# A nanobody on the face of a winged helix domain

The surface we are looking at runs from a helix, across a short turn, onto a beta strand, with loops near both ends of the chain alongside. It belongs to our target, the DprA winged helix domain-containing protein from Halogranum. All the structures and outcomes here come from computation, and none from an experiment.

Here is the target: MRNSRTPLSASAEEALDLLRPEIEATSTGLSRSTAESRLADREFTADDAAAVLTELLQKGYLYEVDGLLRLP

And here is the starting nanobody: EVQLVESGGGLVQAGGSLRLSCAASGFTVSDYFMTWYRQAPGKEREWVAAIFIYFGPVYADSVKGRFTISRDNSKNTVYLQMNSLKPEDTAVYYCNVQFYSASGPDKEYWGQGTQVTVSS

The two are predicted to dock like this:
Amino acid sequence: MRNSRTPLSASAEEALDLLRPEIEATSTGLSRSTAESRLADREFTADDAAAVLTELLQKGYLYEVDGLLRLP
Amino acid sequence: EVQLVESGGGLVQAGGSLRLSCAASGFTVSDYFMTWYRQAPGKEREWVAAIFIYFGPVYADSVKGRFTISRDNSKNTVYLQMNSLKPEDTAVYYCNVQFYSASGPDKEYWGQGTQVTVSS
């Protein structure tokens, strides 16, 4: 077993874990605004939600197709 | 300056193979998620395949099992290996990188494209 050496911040990892089941539940993905709203429900500020989504997208832990977030 | 230059397109008979290259400059391909798109005449640009930093690649259903995206970090180049080509694969193929900032999507870069023509 090799432990993950991801460069994600702790808050980005938490955000990914929160969003993963919702993204997996849809066949088309989750809009960025819906994802931000879900993170705000879990005590992320608007700024923190935007920052963690940006980190996840930039590092490819999420990607966008037709404006919808998906898991690789 | 960020640039993407596609090459490797050409004319091929149905059932044949081509390998496209996307040579990148101004950034390191292994640090970013990268994508191939294609556009046939009179059609909207279609997402084809993506390669990720930490995960396996993903493909559009229409090409899954036939196309393979990969990269060579020593050449700063992303490839699209296209096997079992069909006339429906005829298009200009583009590579793409999307950069993000704290406020969301930032600069997006496209190559000039490389023509793939599949004859029956």
């Amino acid at each position: 077993m090799r432990n993950s050496r991801t460069p994600l911040s702790a808050s980005a990892e938490e955000a990914l874990d929160l969003l993963r089941p919702e993204i997996e539940a849809t066949s088309t993905g989750l809009s960025r605004s819906t994802a931000e709203s879900r993170l705000a429900d879990r005590e992320f500020t608007a700024d923190d939600a935007a920052a963690v989504l940006t980190e996840l997208l930039q590092k490819g832990y999420l990607y966008e197709v037709d404006g919808l977030l998906r898991l690789p | 300056e960020v640039q993407l230059v596609e090459s490797g397109g050409g004319l091929v008979q149905a059932g044949g193979s081509l390998r496209l290259s996307c040579a990148a400059s101004g950034f390191t391909v292994s640090d970013y998620f990268m994508t191939w798109y294609r556009q046939a005449p009179g059609k909207e640009r279609e997402w084809v395949a993506a390669i990720f930093i930490y995960f396996g690649p993903v493909y559009a259903d229409s090409v899954k099992g036939r196309f393979t995206i990969s990269r060579d970090n020593s050449k700063n180049t992303v490839y699209l290996q296209m096997n079992s080509l069909k006339p429906e694969d005829t298009a200009v193929y583009y590579c793409n990188v999307q950069f993000y900032s704290a406020s969301g999507p930032d600069k997006e870069y496209w190559g000039q494209g490389t023509q793939v023509t599949v004859s029956s």

We number each chain sequentially, without an antibody scheme, and residues are the binder's unless marked as the target's. At the start, CDR1 touches target Q58 and Y63, CDR2 covers the patch around target G60, Y61, Y63 and P72, and CDR3 lies along the helix and reaches target E64. Each mutant is built on the running best and compared with it.

## CDR2 and the target's N-terminal loop

We begin with D31T, F52V and Y54Q. In CDR1, D31 only grazes target Q58. In CDR2, F52 rests on target G60, Y63 and P72, and Y54 on target P7 and Y61.

This mutant comes out far ahead in the prediction. Q54 lies against target R5, forms a backbone hydrogen bond with it, and bonds to the backbone of target T6 and K59. V52 keeps the phenylalanine's partners, and T31 has no stable contact. Elsewhere, F55 gains target R5, P105 gains target R32, and I53 loosens from target K59. An amide plausibly suits this exposed backbone, though the three mutations share the credit here. We carry them all forward.

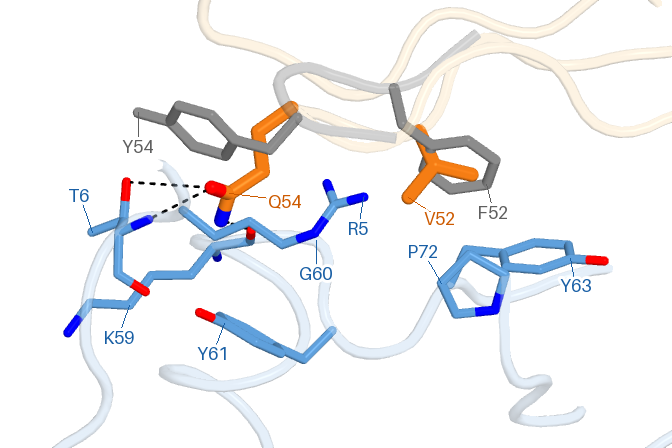
Y54Q and F52V near target R5, T6, K59 and Y63, with the old binder laid onto the new pose, old side chains gray, new ones orange and target residues blue. In every panel, a dashed line is a polar contact in that particular model; the text goes by what most predictions agree on, which may be fewer bonds.

## The helix and the aromatic patch

Now take Y100F, S101L and G104S, all in CDR3. Y100 leans on target L57, makes a backbone hydrogen bond with target Q58, and hydrogen bonds to target E64. S101 has a backbone hydrogen bond with target T54, while G104 brushes target R32 and T54.

By the model, this mutant is far less likely to bind, and it cannot be placed reliably. Losing the hydroxyl that can bond to target E64 is one possible cause.

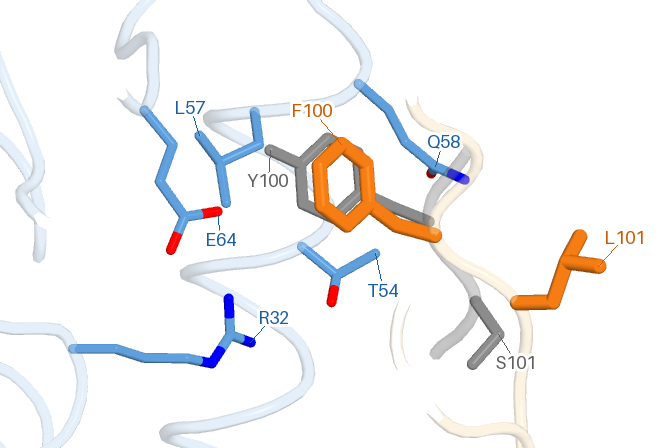
Y100F and S101L, laid onto the earlier design's pose, beside target T54, L57, Q58 and E64.

Next come F33W, S101R and S103H. F33, in CDR1, sits against target Y63, S101 has its bond with target T54, and S103 just reaches target A50.

The modelled interaction gets weaker. W33 touches target Y63 and E64, and H103 meets target D47 and A51, but R101 only skims target T54. Q54 also loses its backbone bond with target R5, and P105 leaves target R32. The added bulk apparently does not repay the lost hydrogen bonds.

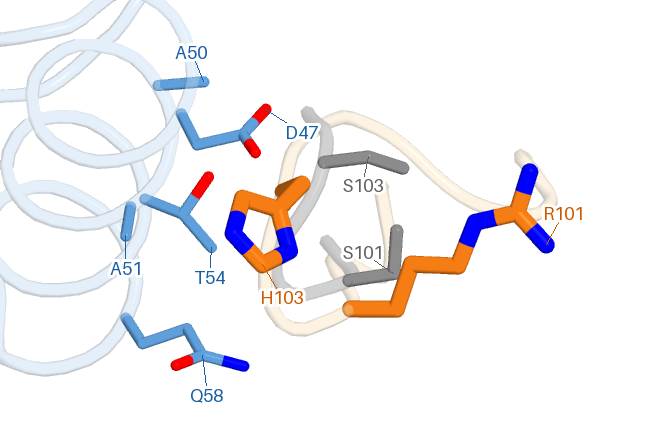
S103H and S101R with target D47, A50, A51 and T54.

Back in CDR2, we have F55V and V58L. F55 spreads over target R5, G60, Y61 and P72, and V58 touches target Y63.

The pair is expected to hurt badly, and no dependable pose emerges. Both positions stay hydrophobic, so shape may be the issue: valine covers much less surface than a ring.

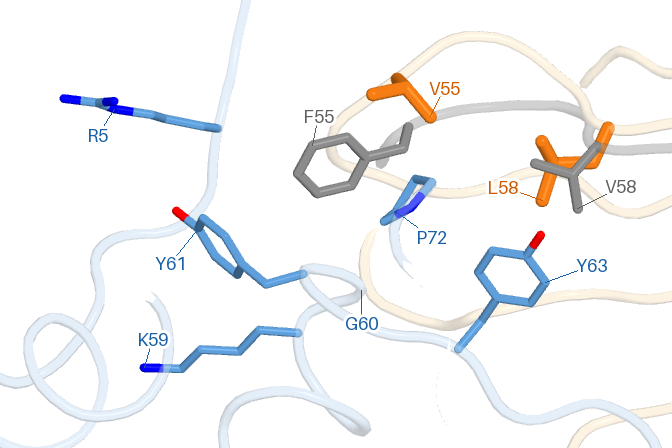
F55V and V58L with target R5, Y61, Y63 and P72.

What about Y100K alone? It replaces the tyrosine that links target L57, Q58 and E64.

The mutant falls far behind in the prediction, with no trustworthy placement. Lysine could in principle pair with the glutamate, but charge seems a poor substitute for a ring that both packs and presents a hydroxyl.

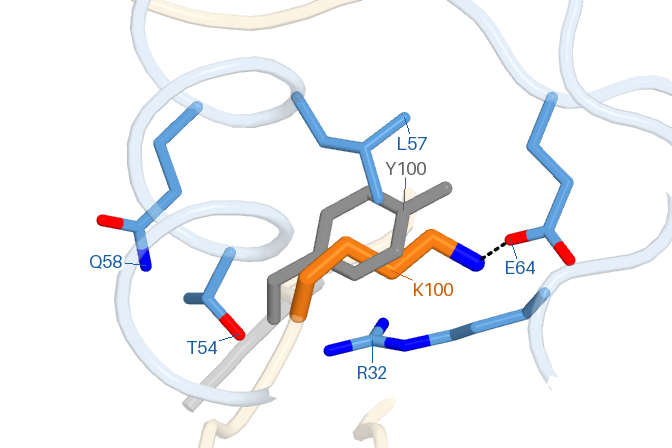
Y100K with target R32, L57, Q58 and E64.

Now consider Y100R with I53L. The tyrosine has those same partners, while I53 lightly touches target L57 through G60.

This mutant is less likely to bind, by the model. R100 lies against target L57 and Q58 and forms a salt bridge with target E64, but sits near the positive target R32. L53 remains marginal. The backbone bonds from Q54 to target R5 and from S101 to target T54 disappear, as does the contact of P105 with target R32. Repulsion and shifted loops may outweigh the new bridge.

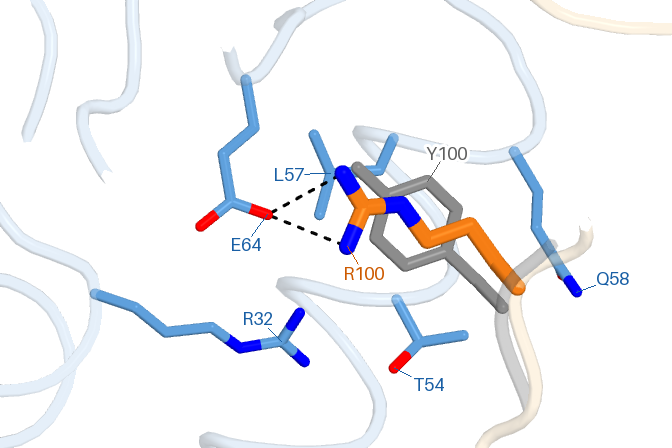
Y100R among target R32, L57, Q58 and E64.

## CDR2 and CDR1 around the turn

With Q54Y, we restore the starting tyrosine where glutamine engages target R5 and the backbone of target T6 and K59.

The modelled interaction becomes much weaker, and the pose is uncertain. This single mutation shows that glutamine matters in the running best, probably because its amide can both donate and accept backbone hydrogen bonds.

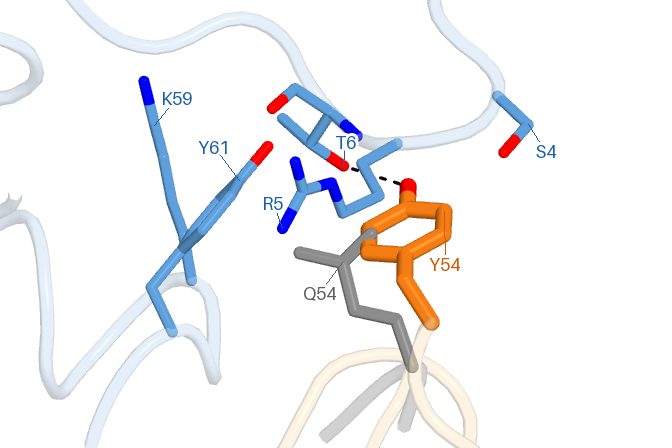
Q54Y beside target R5, T6, K59 and Y61.

Here we combine F55Y, V58N and G104Y. F55 covers the patch around target Y61 and P72, V58 meets target Y63, and G104 hardly contacts target R32 and T54.

The prediction puts this mutant far behind and gives no reliable structure. Polar groups on a hydrophobic patch could be costly, as could a large ring replacing glycine, and we cannot separate these effects.

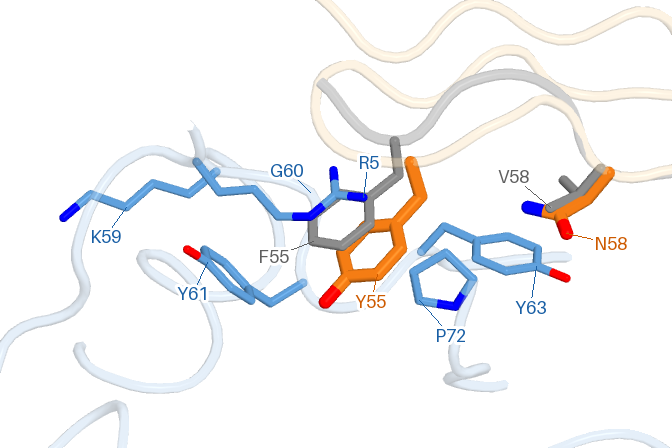
F55Y and V58N, laid onto the earlier design's pose, near target Y61, Y63 and P72.

In CDR1, F33R replaces the ring resting on target Y63.

By the model, binding becomes far less likely. We have no credible pose to inspect, but a long, charged side chain may be hard to accommodate against this strand.

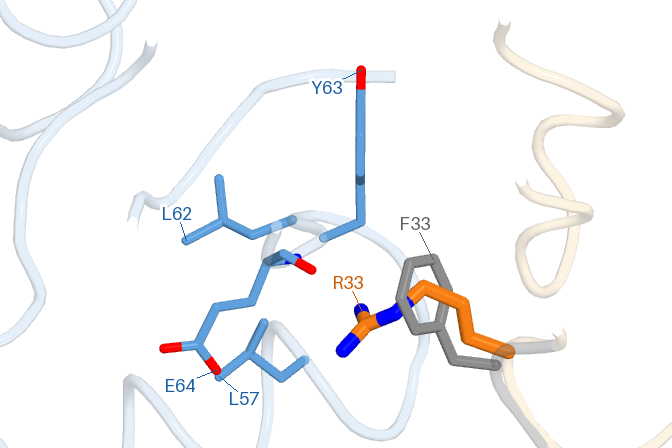
F33R, laid onto the earlier design's pose, with target L57, L62, Y63 and E64.

## CDR3 and the target's charged side chains

Turn now to Q98K and G104S. Q98 has no lasting contact with the target, and G104 only grazes target R32 and T54.

The modelled interaction gets stronger. K98 forms a salt bridge with target E64, while S104 has no steady partner. Y100 now also presses against target E64, and A102 settles onto target A51 and T54, although P105 leaves target R32. The likely benefit is a charge pair added with the tyrosine still in place. Both mutations join the running best.

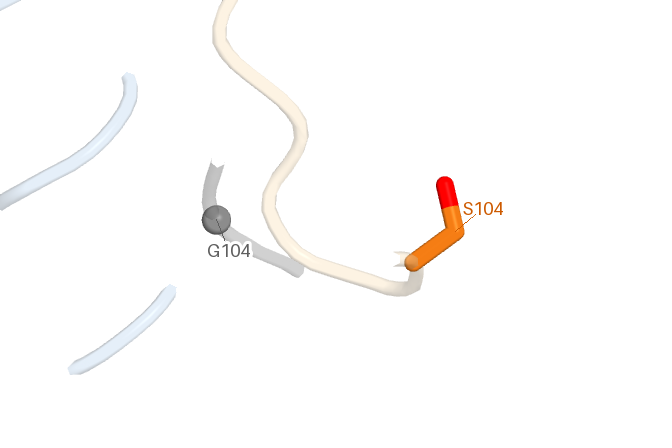
G104S, with the old binder laid onto the new pose and no target residue close enough to draw.

On that background come Y100E and S101N. Y100 holds target L57, Q58 and E64, whereas S101 now just brushes target T54.

These mutations are expected to hurt greatly, and the model finds no convincing arrangement. Removing the ring and putting a negative charge near target E64 is a reasonable suspect.

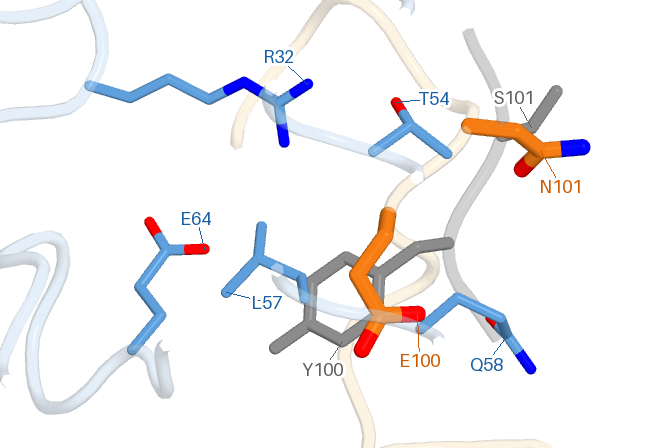
Y100E and S101N with target T54, L57, Q58 and E64.

S104G returns glycine to a position where serine has no stable target contact.

The prediction comes out about level, and glycine finds no steady partner either. This points to Q98K as the source of the earlier gain. The running best keeps S104.

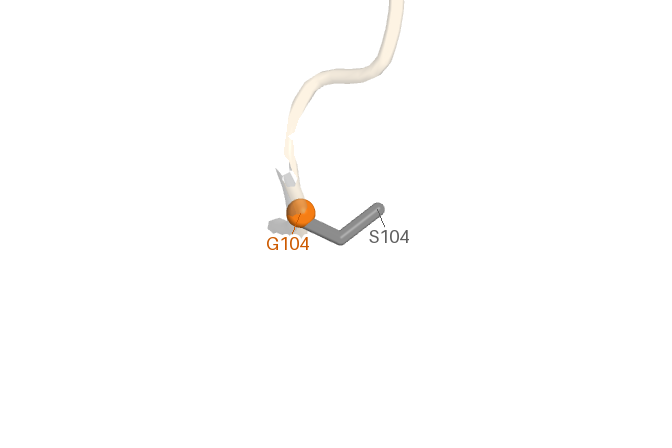
S104G, with no target residue near enough to be shown.

## Across CDR2 and CDR3

F55H and Y100N change a ring in each loop. F55 lies over target R5, G60, Y61 and P72, and Y100 spans target L57, Q58 and E64.

This mutant lands far behind in the prediction, without a settled pose. Both replacements are smaller and more polar, so lost hydrophobic packing at either site could explain it.

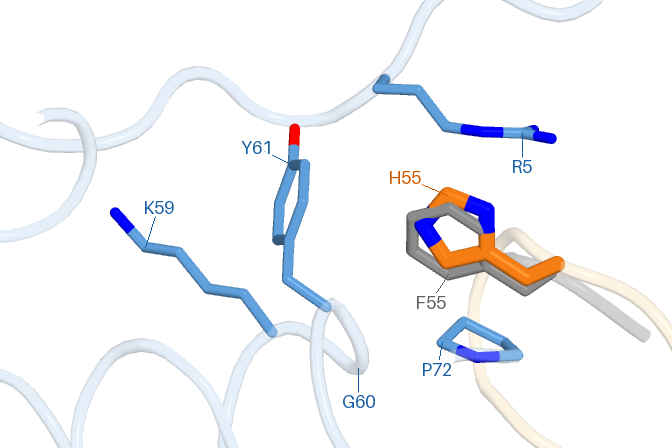
F55H, laid onto the earlier design's pose, beside target R5, G60, Y61 and P72.

Next we pair Q54F with K98R. Q54 touches target R5 and bonds to the backbone of target T6 and K59, and K98 pairs with target E64.

The modelled interaction weakens sharply. R98 keeps the salt bridge, but Y100 loses its packing against target E64. F54 rests on target R5 and T6 without the glutamine's hydrogen bonds. Their loss fits what we saw with Q54Y, though arginine may contribute too.

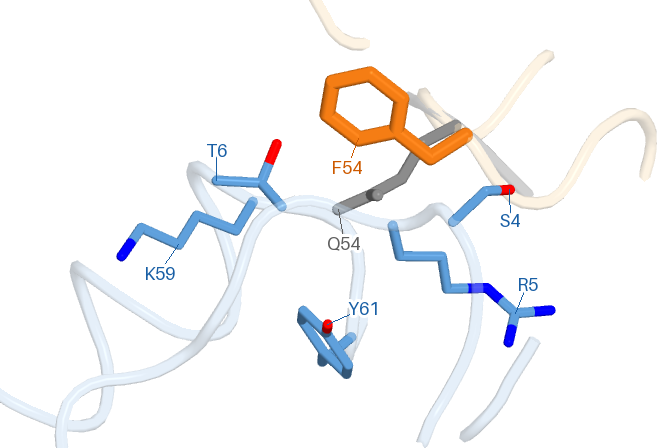
Q54F with target R5, T6 and K59.

Now try Q54E, V58F and A102L. Q54 bonds to the target's backbone, V58 meets target Y63, and A102 nestles against target A51 and T54, with a backbone hydrogen bond to the latter.

The model makes this mutant far less likely to bind and leaves its position unresolved. Glutamate lacks the amide's hydrogen bond donor, and the two larger side chains may crowd their sites.

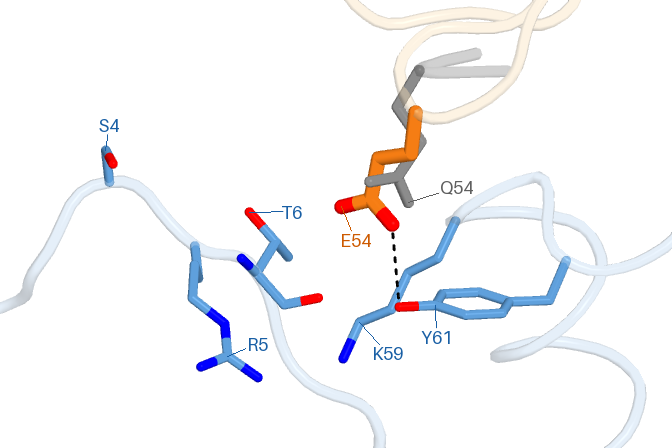
Q54E near target S4, R5, T6 and K59.

Another combination is Q54W, Y100S and S101G. Q54 engages target R5, T6 and K59, Y100 engages target L57, Q58 and E64, and S101 skims target T54.

Together they are expected to hurt severely. No pose is reliable, but the mutant gives up both the amide and the tyrosine ring, and glycine may also loosen CDR3.

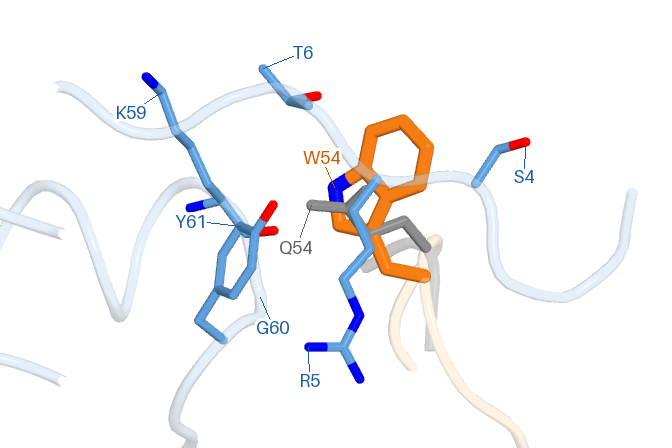
Q54W with target R5, T6, K59 and Y61.

Then we have V52Y, Y100F and D106Y. V52 sits on target G60, Y63 and P72, and Y100 hydrogen bonds to target E64. D106 forms a salt bridge with target R32, while lying near the like charge of target E64.

In the prediction, this mutant trails by a wide margin and has no clear placement. Crowding at 52, the missing hydroxyl at 100 and the missing charge at 106 are all plausible causes.

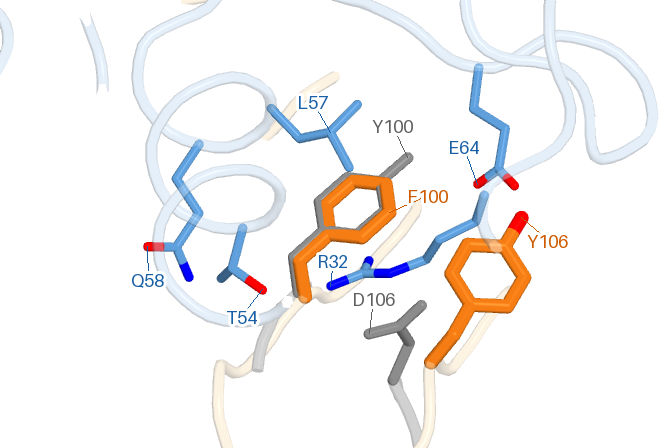
Y100F and D106Y with target R32, L57, Q58 and E64.

## CDR1 and the target's strand

With F33Q, an amide replaces the ring that lies against target Y63.

The modelled interaction gets much stronger. Q33 hydrogen bonds to the backbone of target E64, and the framework joins in. Y37 bonds to the backbone of target D66, while W47 makes a backbone hydrogen bond with that residue and touches target R70. D106 is also no longer close to target E64. A slim, neutral side chain may satisfy the strand's backbone and let the framework approach, in a way that phenylalanine, tryptophan and arginine do not. We keep this mutation.

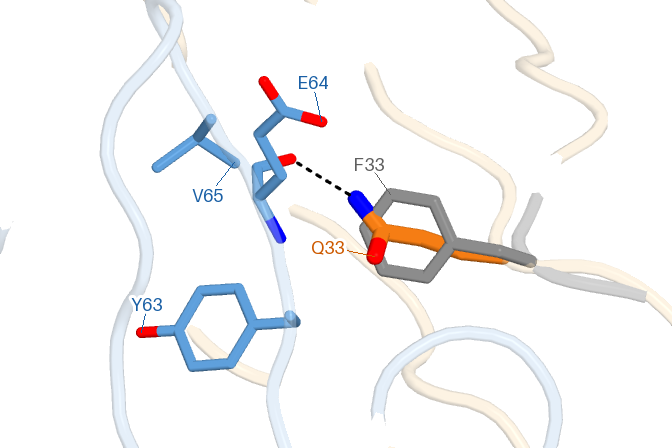
F33Q beside target Y63, E64 and V65.

## The whole interface

The overall best design carries D31T, F33Q, F52V, Y54Q, Q98K and G104S. It comes out far ahead of the start in the prediction, and its interface is modelled with confidence.

Here is its sequence: EVQLVESGGGLVQAGGSLRLSCAASGFTVSTYQMTWYRQAPGKEREWVAAIVIQFGPVYADSVKGRFTISRDNSKNTVYLQMNSLKPEDTAVYYCNVKFYSASSPDKEYWGQGTQVTVSS

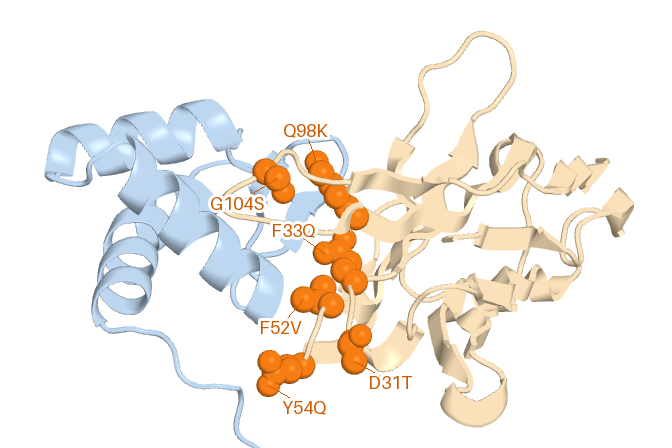
The whole final complex, with the target pale blue, the binder pale orange and side chains that differ from the start as orange spheres.

So what does this target want? The predictions favor neutral amides facing its backbone: Q33 at target E64, and Q54 at target T6 and K59. Between those sites, they favor hydrophobic cover for target Y63 and P72, supplied by V52, F55 and V58. Framework residues Y37 and W47 extend the interface to target D66.

In CDR3, they favor tyrosine at 100, against target L57, Q58 and E64, with lysine at 98 supplying the positive charge for that glutamate. The small A102 fits against the helix and the acidic D106 pairs with target R32, although neither is tested alone. Position 104 accepts serine or glycine.

The predictions argue against aromatic rings at 54, arginine at 33, and each replacement tried for Y100. Mutants altering F55 or V58 also fall behind, though always with several mutations together. The pattern they favor is to keep the hydrophobic contacts and add well-matched polar partners around them.